# Redesigning a nanobody against a Winogradskyella STAS domain

The target was a STAS domain-containing protein from Winogradskyella.

Target sequence: MAITIEENNGIYEVQGPLTVNTAKNFQSHCELIMNHDKQLTIDVQFLTDIDEDGIKAIHALYTNAIYKDCAFFIEGNRSKKLYEAFPFTVAAA

Starting nanobody, numbered sequentially along the chain: QVQLVESGGGLVQAGDSLRLSCAASGLTGTILQMGWFRQAPGREREFVASILINGRTYYGTDSVKGRFAISRDNAKNTMYLQMNSLKPEDTAVYYCAAFVLSPDDLYSTYWGQGTQVTVSS

In silico complex, binder last:
């Protein structure tokens, strides 16, 4: 199963499963964006699934963003699991 | 196992100051980011402030910016929120949270139990 990432006005829409088979490709793609930009915003409303490997990939991105002084935001989240795991990724008002 | 304990909440009058503390115990890793959230009755939890391991700070709204100051003491694994010029609208339960990287490259987010801040007019 494939994961796709589509940029729209600076927001990266993520579609498909974020699981053991897709997590590394997802992470590598997002890290390239962070090397180029000072902000990464992903929209996760179209994720079809997320497992522990997907969570680990997001943790790694979050950690890399902190060290690169890159702002990392997660939008479109309908999951309590993601809110509890990544509370600091909600955009400040 | 990591535990976050908030303290310093209470009942004060508008214009008063309070200092909240969040102490981490059982820590076997590095706190990459810590911060405060608050929730008033019937409202959604809102971001108040956070501080990164490199000392960079973020604040949730302009109404807290300039009145609240976040700091951390890495030697004590403790974070502080200095709240000045308190207003009734600051009344909420204040929760601390911490994003931690363990020596085994495991990531976890921990939450405190909350401390009540009540500001009377």
């Amino acid at each position: 199963m494939a994961i796709t990432i589509e940029e729209n006005n600076g927001i990266y829409e993520v579609q498909g499963p974020l699981t053991v088979n897709t997590a590394k490709n997802f992470q590598s793609h997002c890290e390239l964006i962070m090397n180029h930009d000072k902000q990464l915003t992903i929209d996760v409303q179209f994720l079809t699934d997320i497992d522990e490997d997907g969570i680990k990939a997001i943790h790694a991105l979050y950690t890399n963003a902190i060290y690169k002084d890159c702002a990392f935001f997660i939008e479109g989240n309908r999951s309590k699991k993601l809110y509890e795991a990544f509370p600091f990724t909600v955009a400040a008002a | 196992q990591v535990q976050l304990v908030e303290s310093g909440g209470g009942l004060v009058q508008a214009g008063d100051s309070l200092r909240l503390s969040c102490a981490a115990s059982g820590l076997t890793g590095t706190i990459l980011q810590m911060g405060w959230f608050r929730q008033a009755p019937g409202r959604e939890r809102e971001f108040v402030a956070s501080i990164l391991i490199n000392g960079r700070t973020y604040y949730g709204t302009d109404s807290v910016k300039g009145r609240f100051a976040i700091s951390r003491d890495n030697a004590k694994n403790t974070m502080y929120l200095q709240m000045n010029s308190l207003k009734p609208e600051d009344t909420a339960v204040y929760y601390c949270a911490a994003f931690v990287l363990s020596p085994d490259d495991l990531y976890s987010t921990y939450w405190g139990q909350g401390t009540q801040v009540t500001v009377s007019s």

All structures and binding effects described here were predicted by computation; none was measured.

## 1. p.Leu52Ala

We began in the binder's CDR2, where Leu52 rested against target Ile66. Trimming it to alanine was predicted to be neutral, and the starting design remained the baseline. Ala52 only grazed Ile66, which suggested that the leucine's hydrophobic contact had contributed little.

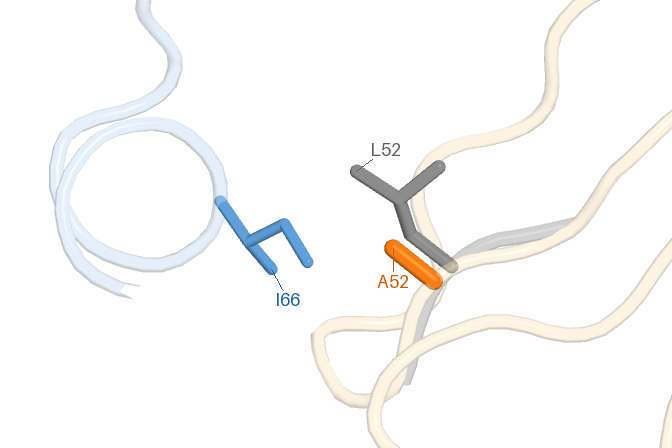
The p.Leu52Ala mutation beside target Ile66, with the old side chain in gray, the new in orange and target residues in blue. Only one of the repeated predictions is pictured each time, with dashes for its possible hydrogen bonds; the text goes by what most predictions agree on, which may be fewer bonds.

## 2. p.Ala97Asn + p.Phe99Thr

In CDR3, binder Ala97 touched target Phe88, while binder Phe99 spanned target His59, Tyr62, Ile66 and Phe88. With both mutated, predicted affinity fell sharply. No reliable binding arrangement emerged. Polar side chains may have suited this largely aromatic patch poorly, but we could not blame either mutation alone.

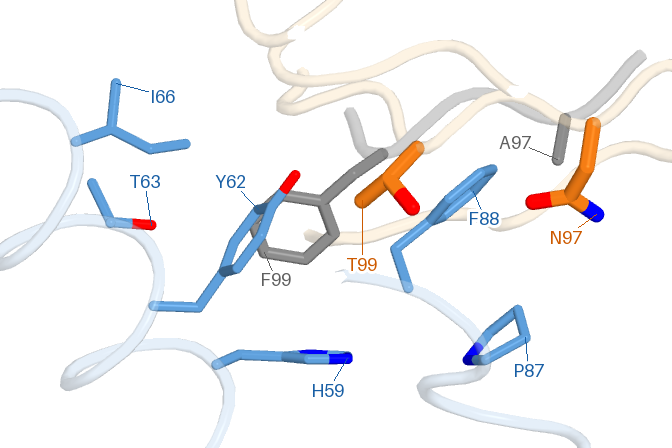
The p.Ala97Asn + p.Phe99Thr pair with target His59, Tyr62, Ile66 and Phe88.

## 3. p.Gln33Met + p.Phe99Ile

Gln33, in CDR1, hydrogen-bonded to target Tyr62 and leaned on Phe88, both also contacted by binder Phe99. This pair of mutations was predicted to be strongly deleterious. The binder could not be placed with confidence, so loss of the polar amide, the aromatic ring or both remained only possible explanations.

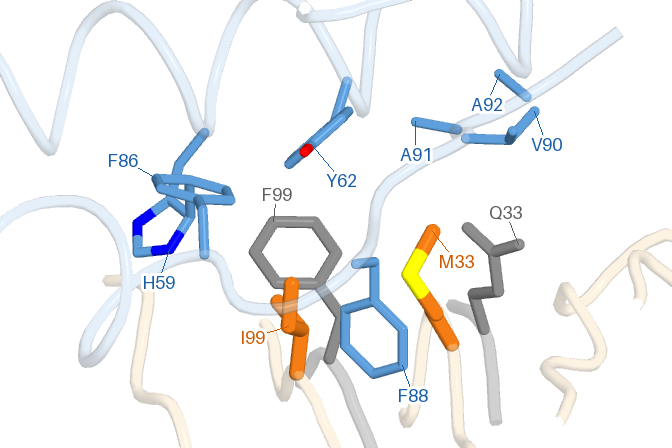
The p.Gln33Met + p.Phe99Ile pair near target His59, Tyr62 and Phe88.

## 4. p.Ala97Leu + p.Thr109Trp

Here two binder side chains grew: Ala97, beside target Phe88, and Thr109, which touched target Ala85 and Pro87 and hydrogen-bonded to the Ala85 backbone. Predicted affinity was lower than the baseline's. Crowding was plausible, although the complex was too uncertain to show it.

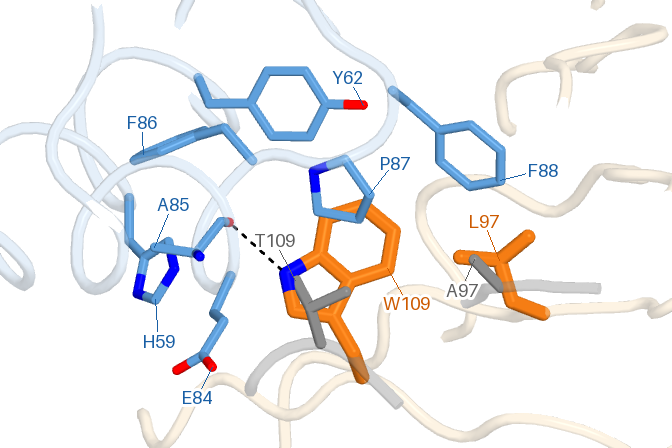
The p.Ala97Leu + p.Thr109Trp pair with target Ala85, Pro87 and Phe88.

## 5. p.Leu32Gln

Leu32, in CDR1, lay against Thr63 and Ile66 on a target helix. With glutamine there, the modelled interface deteriorated. Gln32 merely brushed target Tyr62 and Ile66, and binder Trp111 lost its hydrogen bond to the target's Glu84 backbone. An amide probably covered this hydrophobic spot less well than leucine.

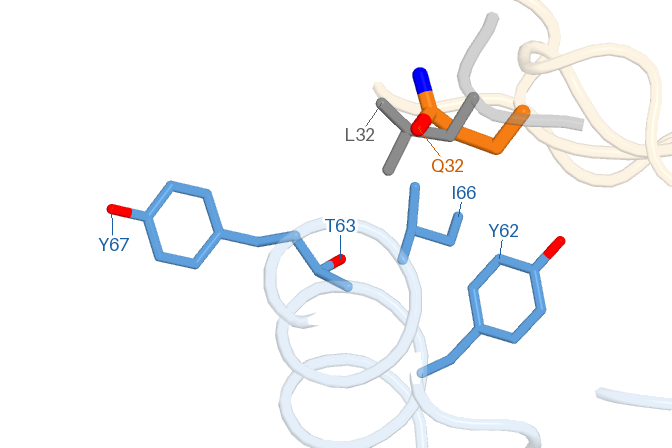
The p.Leu32Gln mutation with target Tyr62, Thr63, Ile66 and Tyr67.

## 6. p.Phe99Leu + p.Tyr107Lys

This design replaced two CDR3 rings: Phe99, on the target's aromatic patch, and Tyr107, against target His59, Ala60 and Thr63. The combination was predicted to be deleterious. Without a trustworthy pose we had no new contacts to read, though reduced packing along the helix may have contributed.

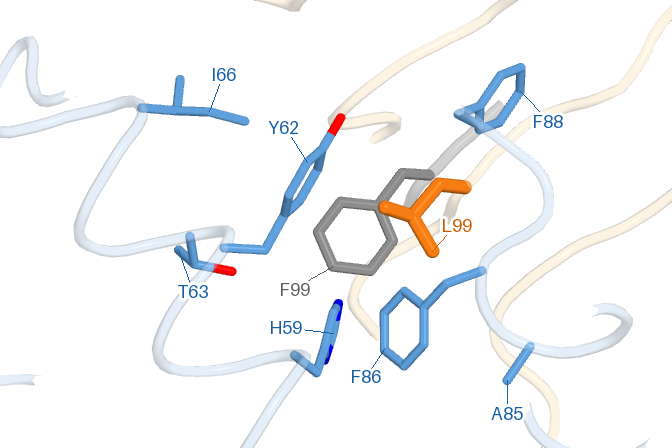
The p.Phe99Leu mutation among target His59, Tyr62, Ile66 and Phe88.

## 7. p.Ala98Gly

Ala98, in CDR3, was in only marginal contact with target Phe88. Removing its methyl group left predicted affinity essentially unchanged, and the baseline stood. Glycine was equally peripheral, so the methyl apparently did little at the interface.

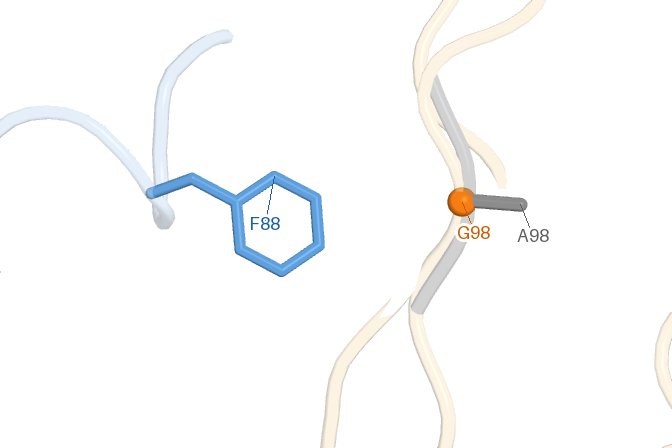
The p.Ala98Gly mutation near target Phe88.

## 8. p.Thr109Tyr

We returned to binder Thr109, which touched target Pro87 and hydrogen-bonded to the Ala85 backbone. Tyrosine was predicted to be neutral and was not carried forward. It gave up Ala85 and settled against target Pro87 and Phe88, so new packing may have offset the lost hydrogen bonding.

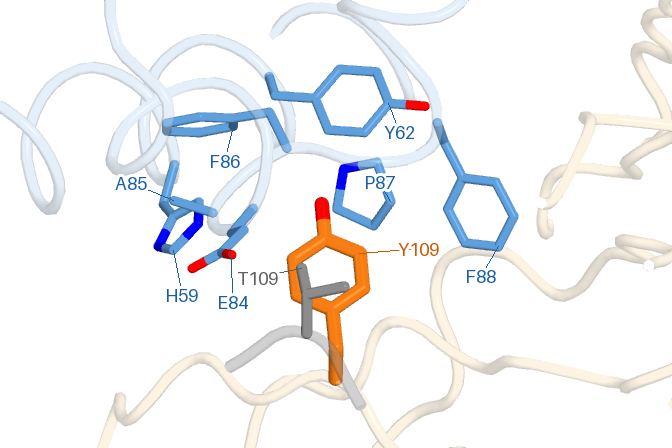
The p.Thr109Tyr mutation with target Ala85, Pro87 and Phe88.

## 9. p.Thr109Ser

What about keeping that threonine's hydroxyl beside target Ala85 and Pro87, but removing its methyl? Predicted affinity fell. Binder Ser109 retained only the Pro87 contact and made no hydrogen bond to Ala85. Taken with the tyrosine result, this suggested that nonpolar surface mattered more here than simply having a hydroxyl.

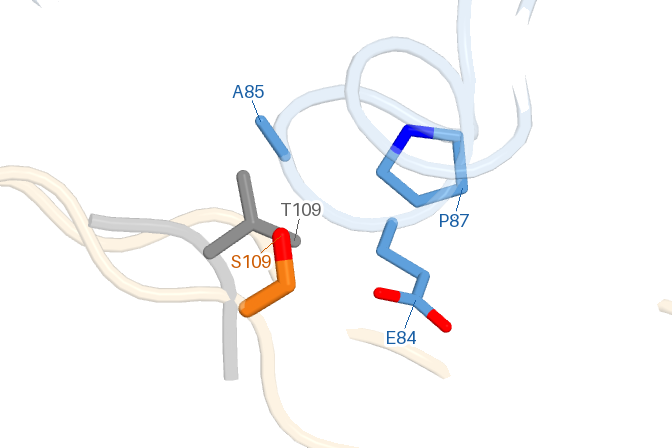
The p.Thr109Ser mutation beside target Glu84, Ala85 and Pro87.

## 10. p.Ser50Ile

Ser50, in CDR2, sat against target Phe88. When it became isoleucine, predicted affinity was far lower, and no dependable pose was found. Hydrophobic side chains often pair well with phenylalanine, but they need room, and this branched one may have taken space the target's ring required.

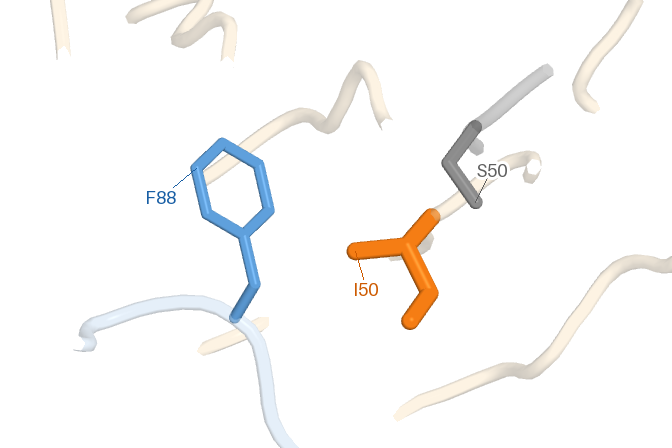
The p.Ser50Ile mutation next to target Phe88.

## 11. p.Gln33Glu

Binder Gln33, hydrogen-bonded to target Tyr62 and touching Phe88, was exchanged for its charged counterpart. Predicted affinity rose, and this design became the baseline. Glu33 kept both interactions, and its carboxylate may have accepted the tyrosine's hydrogen bond more strongly. Contacts also shifted elsewhere: binder Leu32 reached target Tyr62, while binder Thr109 lost its bond to target Ala85.

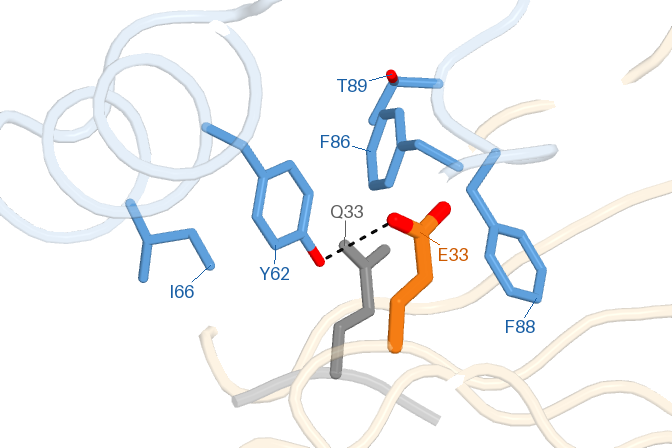
The p.Gln33Glu mutation with target Tyr62, Ile66 and Phe88.

## 12. p.Thr109Val

In this baseline, binder Thr109 simply rested on target Pro87. Valine was predicted to be beneficial and joined Glu33 in the baseline. It also touched Pro87, so no new contact explained the gain. Swapping a hydroxyl for a methyl preserved the shape and perhaps better matched proline's nonpolar ring.

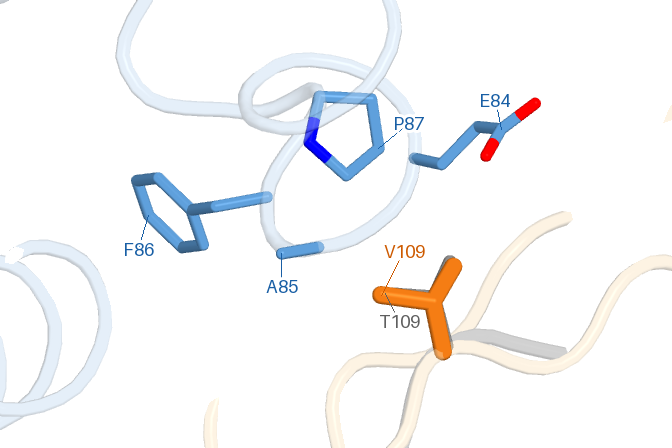
The p.Thr109Val mutation near target Ala85, Phe86 and Pro87.

## 13. p.Phe99Ser

Binder Phe99 now nestled among target His59, Tyr62, Phe86 and Phe88. With serine in its place, the modelled interface deteriorated. Ser99 hydrogen-bonded to Tyr62 and still touched Phe88, but no longer reached His59 or Phe86. The new bond apparently did not repay the lost aromatic packing.

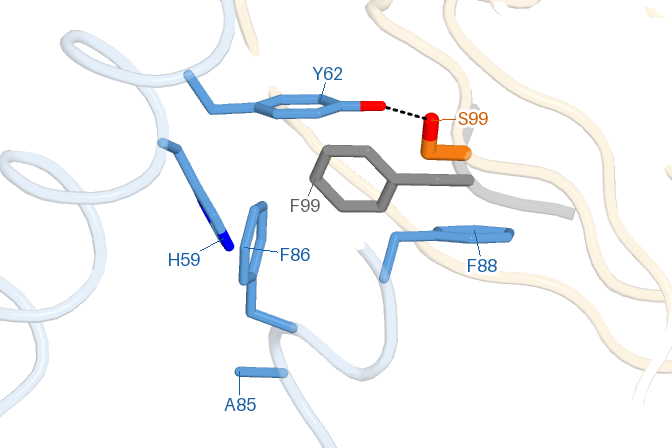
The p.Phe99Ser mutation among target His59, Tyr62, Phe86 and Phe88.

## 14. p.Ser50Tyr + p.Leu52Ile

Two CDR2 residues changed together: Ser50, against target Phe88, and Leu52, against target Ile66. Predicted affinity fell steeply, and the binder's placement became uncertain. Excess bulk at position 50 would fit design 10, although we could not exclude an effect of Ile52.

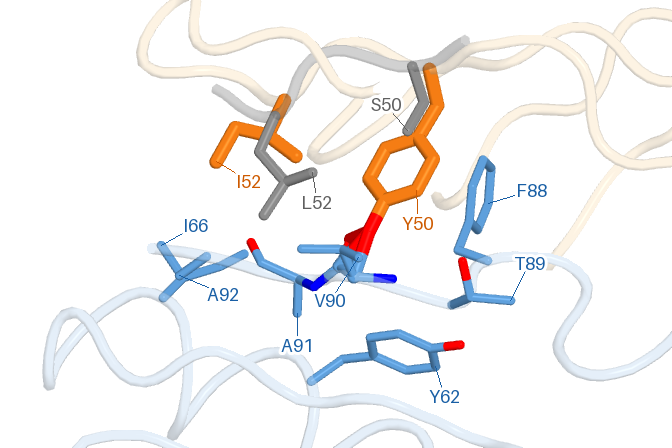
The p.Ser50Tyr + p.Leu52Ile pair with target Tyr62, Ile66 and Phe88.

## 15. p.Leu52Phe + p.Asn54Leu

Binder Leu52 contacted target Ile66, while its CDR2 neighbor Asn54 skimmed target Ile66 and Asp69. Mutating both was predicted to be highly deleterious. Phe52 actually reached further, touching target Tyr62, Ile66 and Thr89, but Leu54 only grazed Ile66, and binder Arg56 lost a hydrogen bond to the Asp69 backbone. Lost polar complementarity may have outweighed the extra packing.

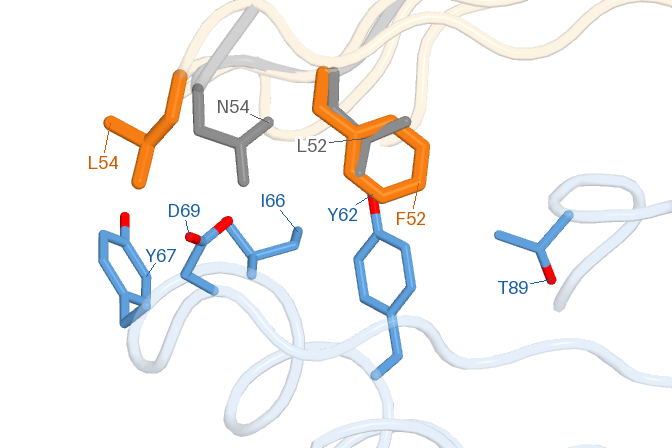
The p.Leu52Phe + p.Asn54Leu pair with target Tyr62, Ile66, Asp69 and Thr89.

## 16. p.Leu52Arg + p.Phe99Ser

Next, arginine replaced binder Leu52 beside target Ile66, and serine replaced binder Phe99 amid the target's aromatic rings. Predicted affinity was higher, and both mutations entered the baseline.

The binder shifted on the target. Arg52 kept the Ile66 contact and hydrogen-bonded to the target's Cys70 backbone, binder Asn54 bonded to target Asp69, and Ser99 bonded to target Tyr62. Because serine alone had lowered predicted affinity from the same baseline, the rescue pointed to arginine, whose long chain and polar tip could serve both packing and hydrogen bonding. Whether it needed the serine was untested.

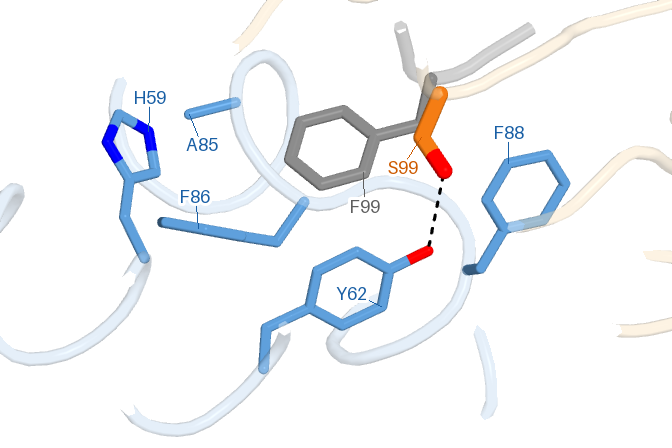
The p.Phe99Ser mutation with target His59, Tyr62, Phe86 and Phe88.

## 17. p.Asn54Asp

Binder Asn54, now hydrogen-bonded to target Asp69, became aspartate. Predicted affinity fell. The mutation removed a hydrogen-bond donor and put a negative charge near Asp69, making repulsion the likely cause. An amide had also become an acid in design 11, but there the partner was a neutral tyrosine.

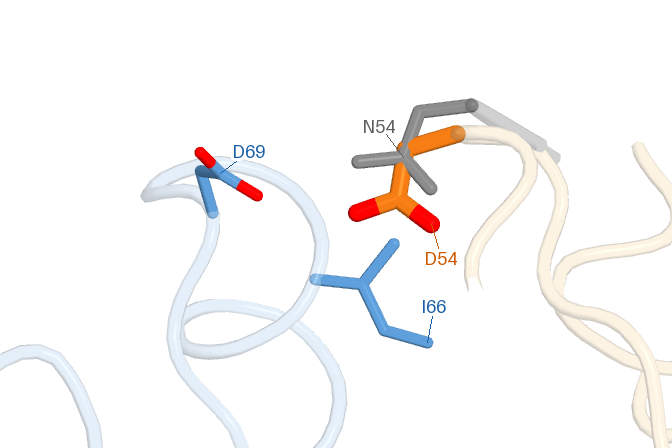
The p.Asn54Asp mutation near target Ile66 and Asp69.

## 18. p.Ala97Val + p.Tyr107Pro

Back in CDR3, Ala97 touched target Phe88, while Tyr107 lay against target His59, Tyr62 and Phe86 and hydrogen-bonded to the Ala85 backbone. With both mutations the modelled interface improved, giving a new baseline.

Val97 stayed on Phe88, Pro107 met target Ile55, His59, Ala85 and Phe86, and binder Leu106 reached target Glu52 and Lys56. Binder Ser99 lost its bond to Tyr62. Proline may have shaped the loop against the helix while valine filled space, but their contributions were not separated.

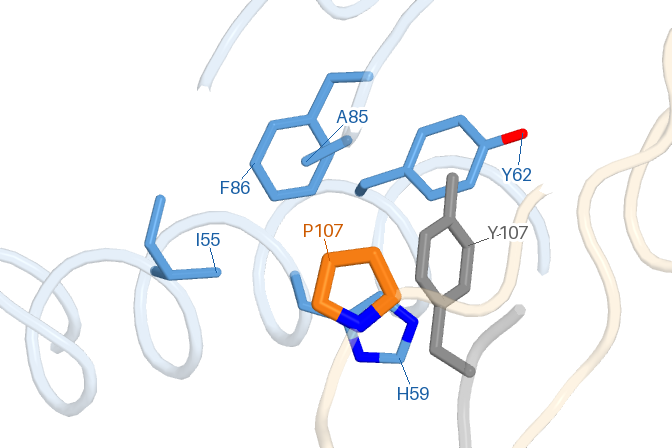
The p.Tyr107Pro mutation with target Ile55, His59, Ala85 and Phe86.

## 19. p.Tyr58Lys

Tyr58, in CDR2, leaned on target Phe73 and Ala92. Lysine was predicted to be neutral, so the baseline kept tyrosine. Lys58 retained Ala92 and traded the Phe73 contact for a hydrogen bond to the target's Phe88 backbone, apparently an even exchange.

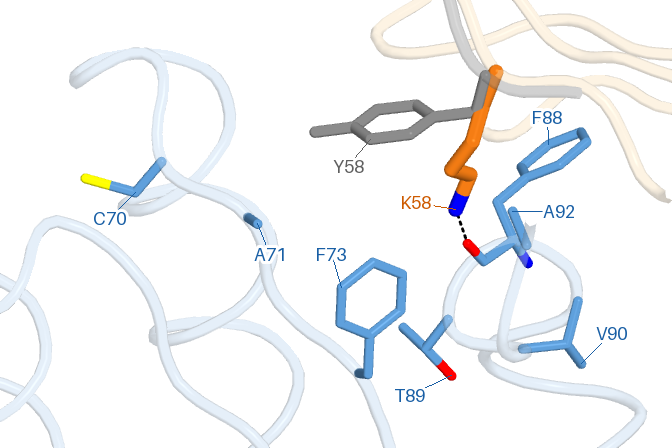
The p.Tyr58Lys mutation with target Phe73, Phe88 and Ala92.

## What this target wanted from a binder

Design 18 was the best overall, with far higher predicted affinity than the starting nanobody. It carried p.Gln33Glu + p.Leu52Arg + p.Ala97Val + p.Phe99Ser + p.Tyr107Pro + p.Thr109Val.

Final sequence: QVQLVESGGGLVQAGDSLRLSCAASGLTGTILEMGWFRQAPGREREFVASIRINGRTYYGTDSVKGRFAISRDNAKNTMYLQMNSLKPEDTAVYYCVASVLSPDDLPSVYWGQGTQVTVSS

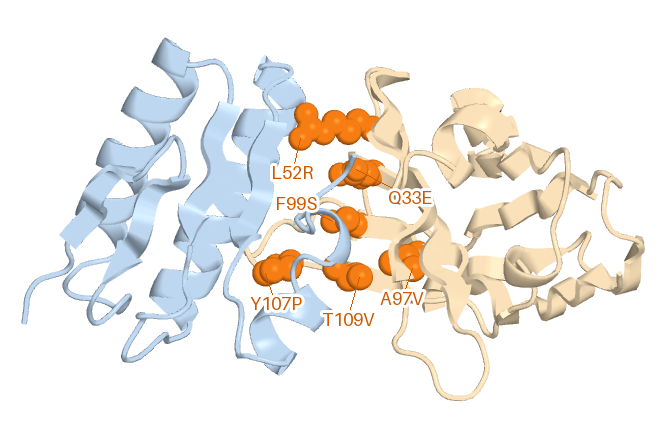
The whole final complex, with the target in pale blue, the binder in pale orange and side chains that differ from the start as orange spheres.

Around target Pro87 and Phe88, the predictions favored compact binder side chains alongside framework Phe37: serine at 50 and valine at 109, plus valine at 97, which arrived together with Pro107. Along the target helix, they favored hydrophobic contact from binder Leu32, Leu106 and Pro107, with a glutamate at 33 accepting a hydrogen bond from target Tyr62. At the target's Asp69 and Cys70, they favored hydrogen-bond donors and positive charge: binder Arg52, Asn54 and Arg56, the last forming a salt bridge with Asp69.

On the binder, the predictions argued against bulk at 50, an acid at 54, glutamine at 32 and serine at 109. They also favored keeping Phe99 except when serine came with Arg52, a reminder that a mutation's predicted value depended on the rest of the design.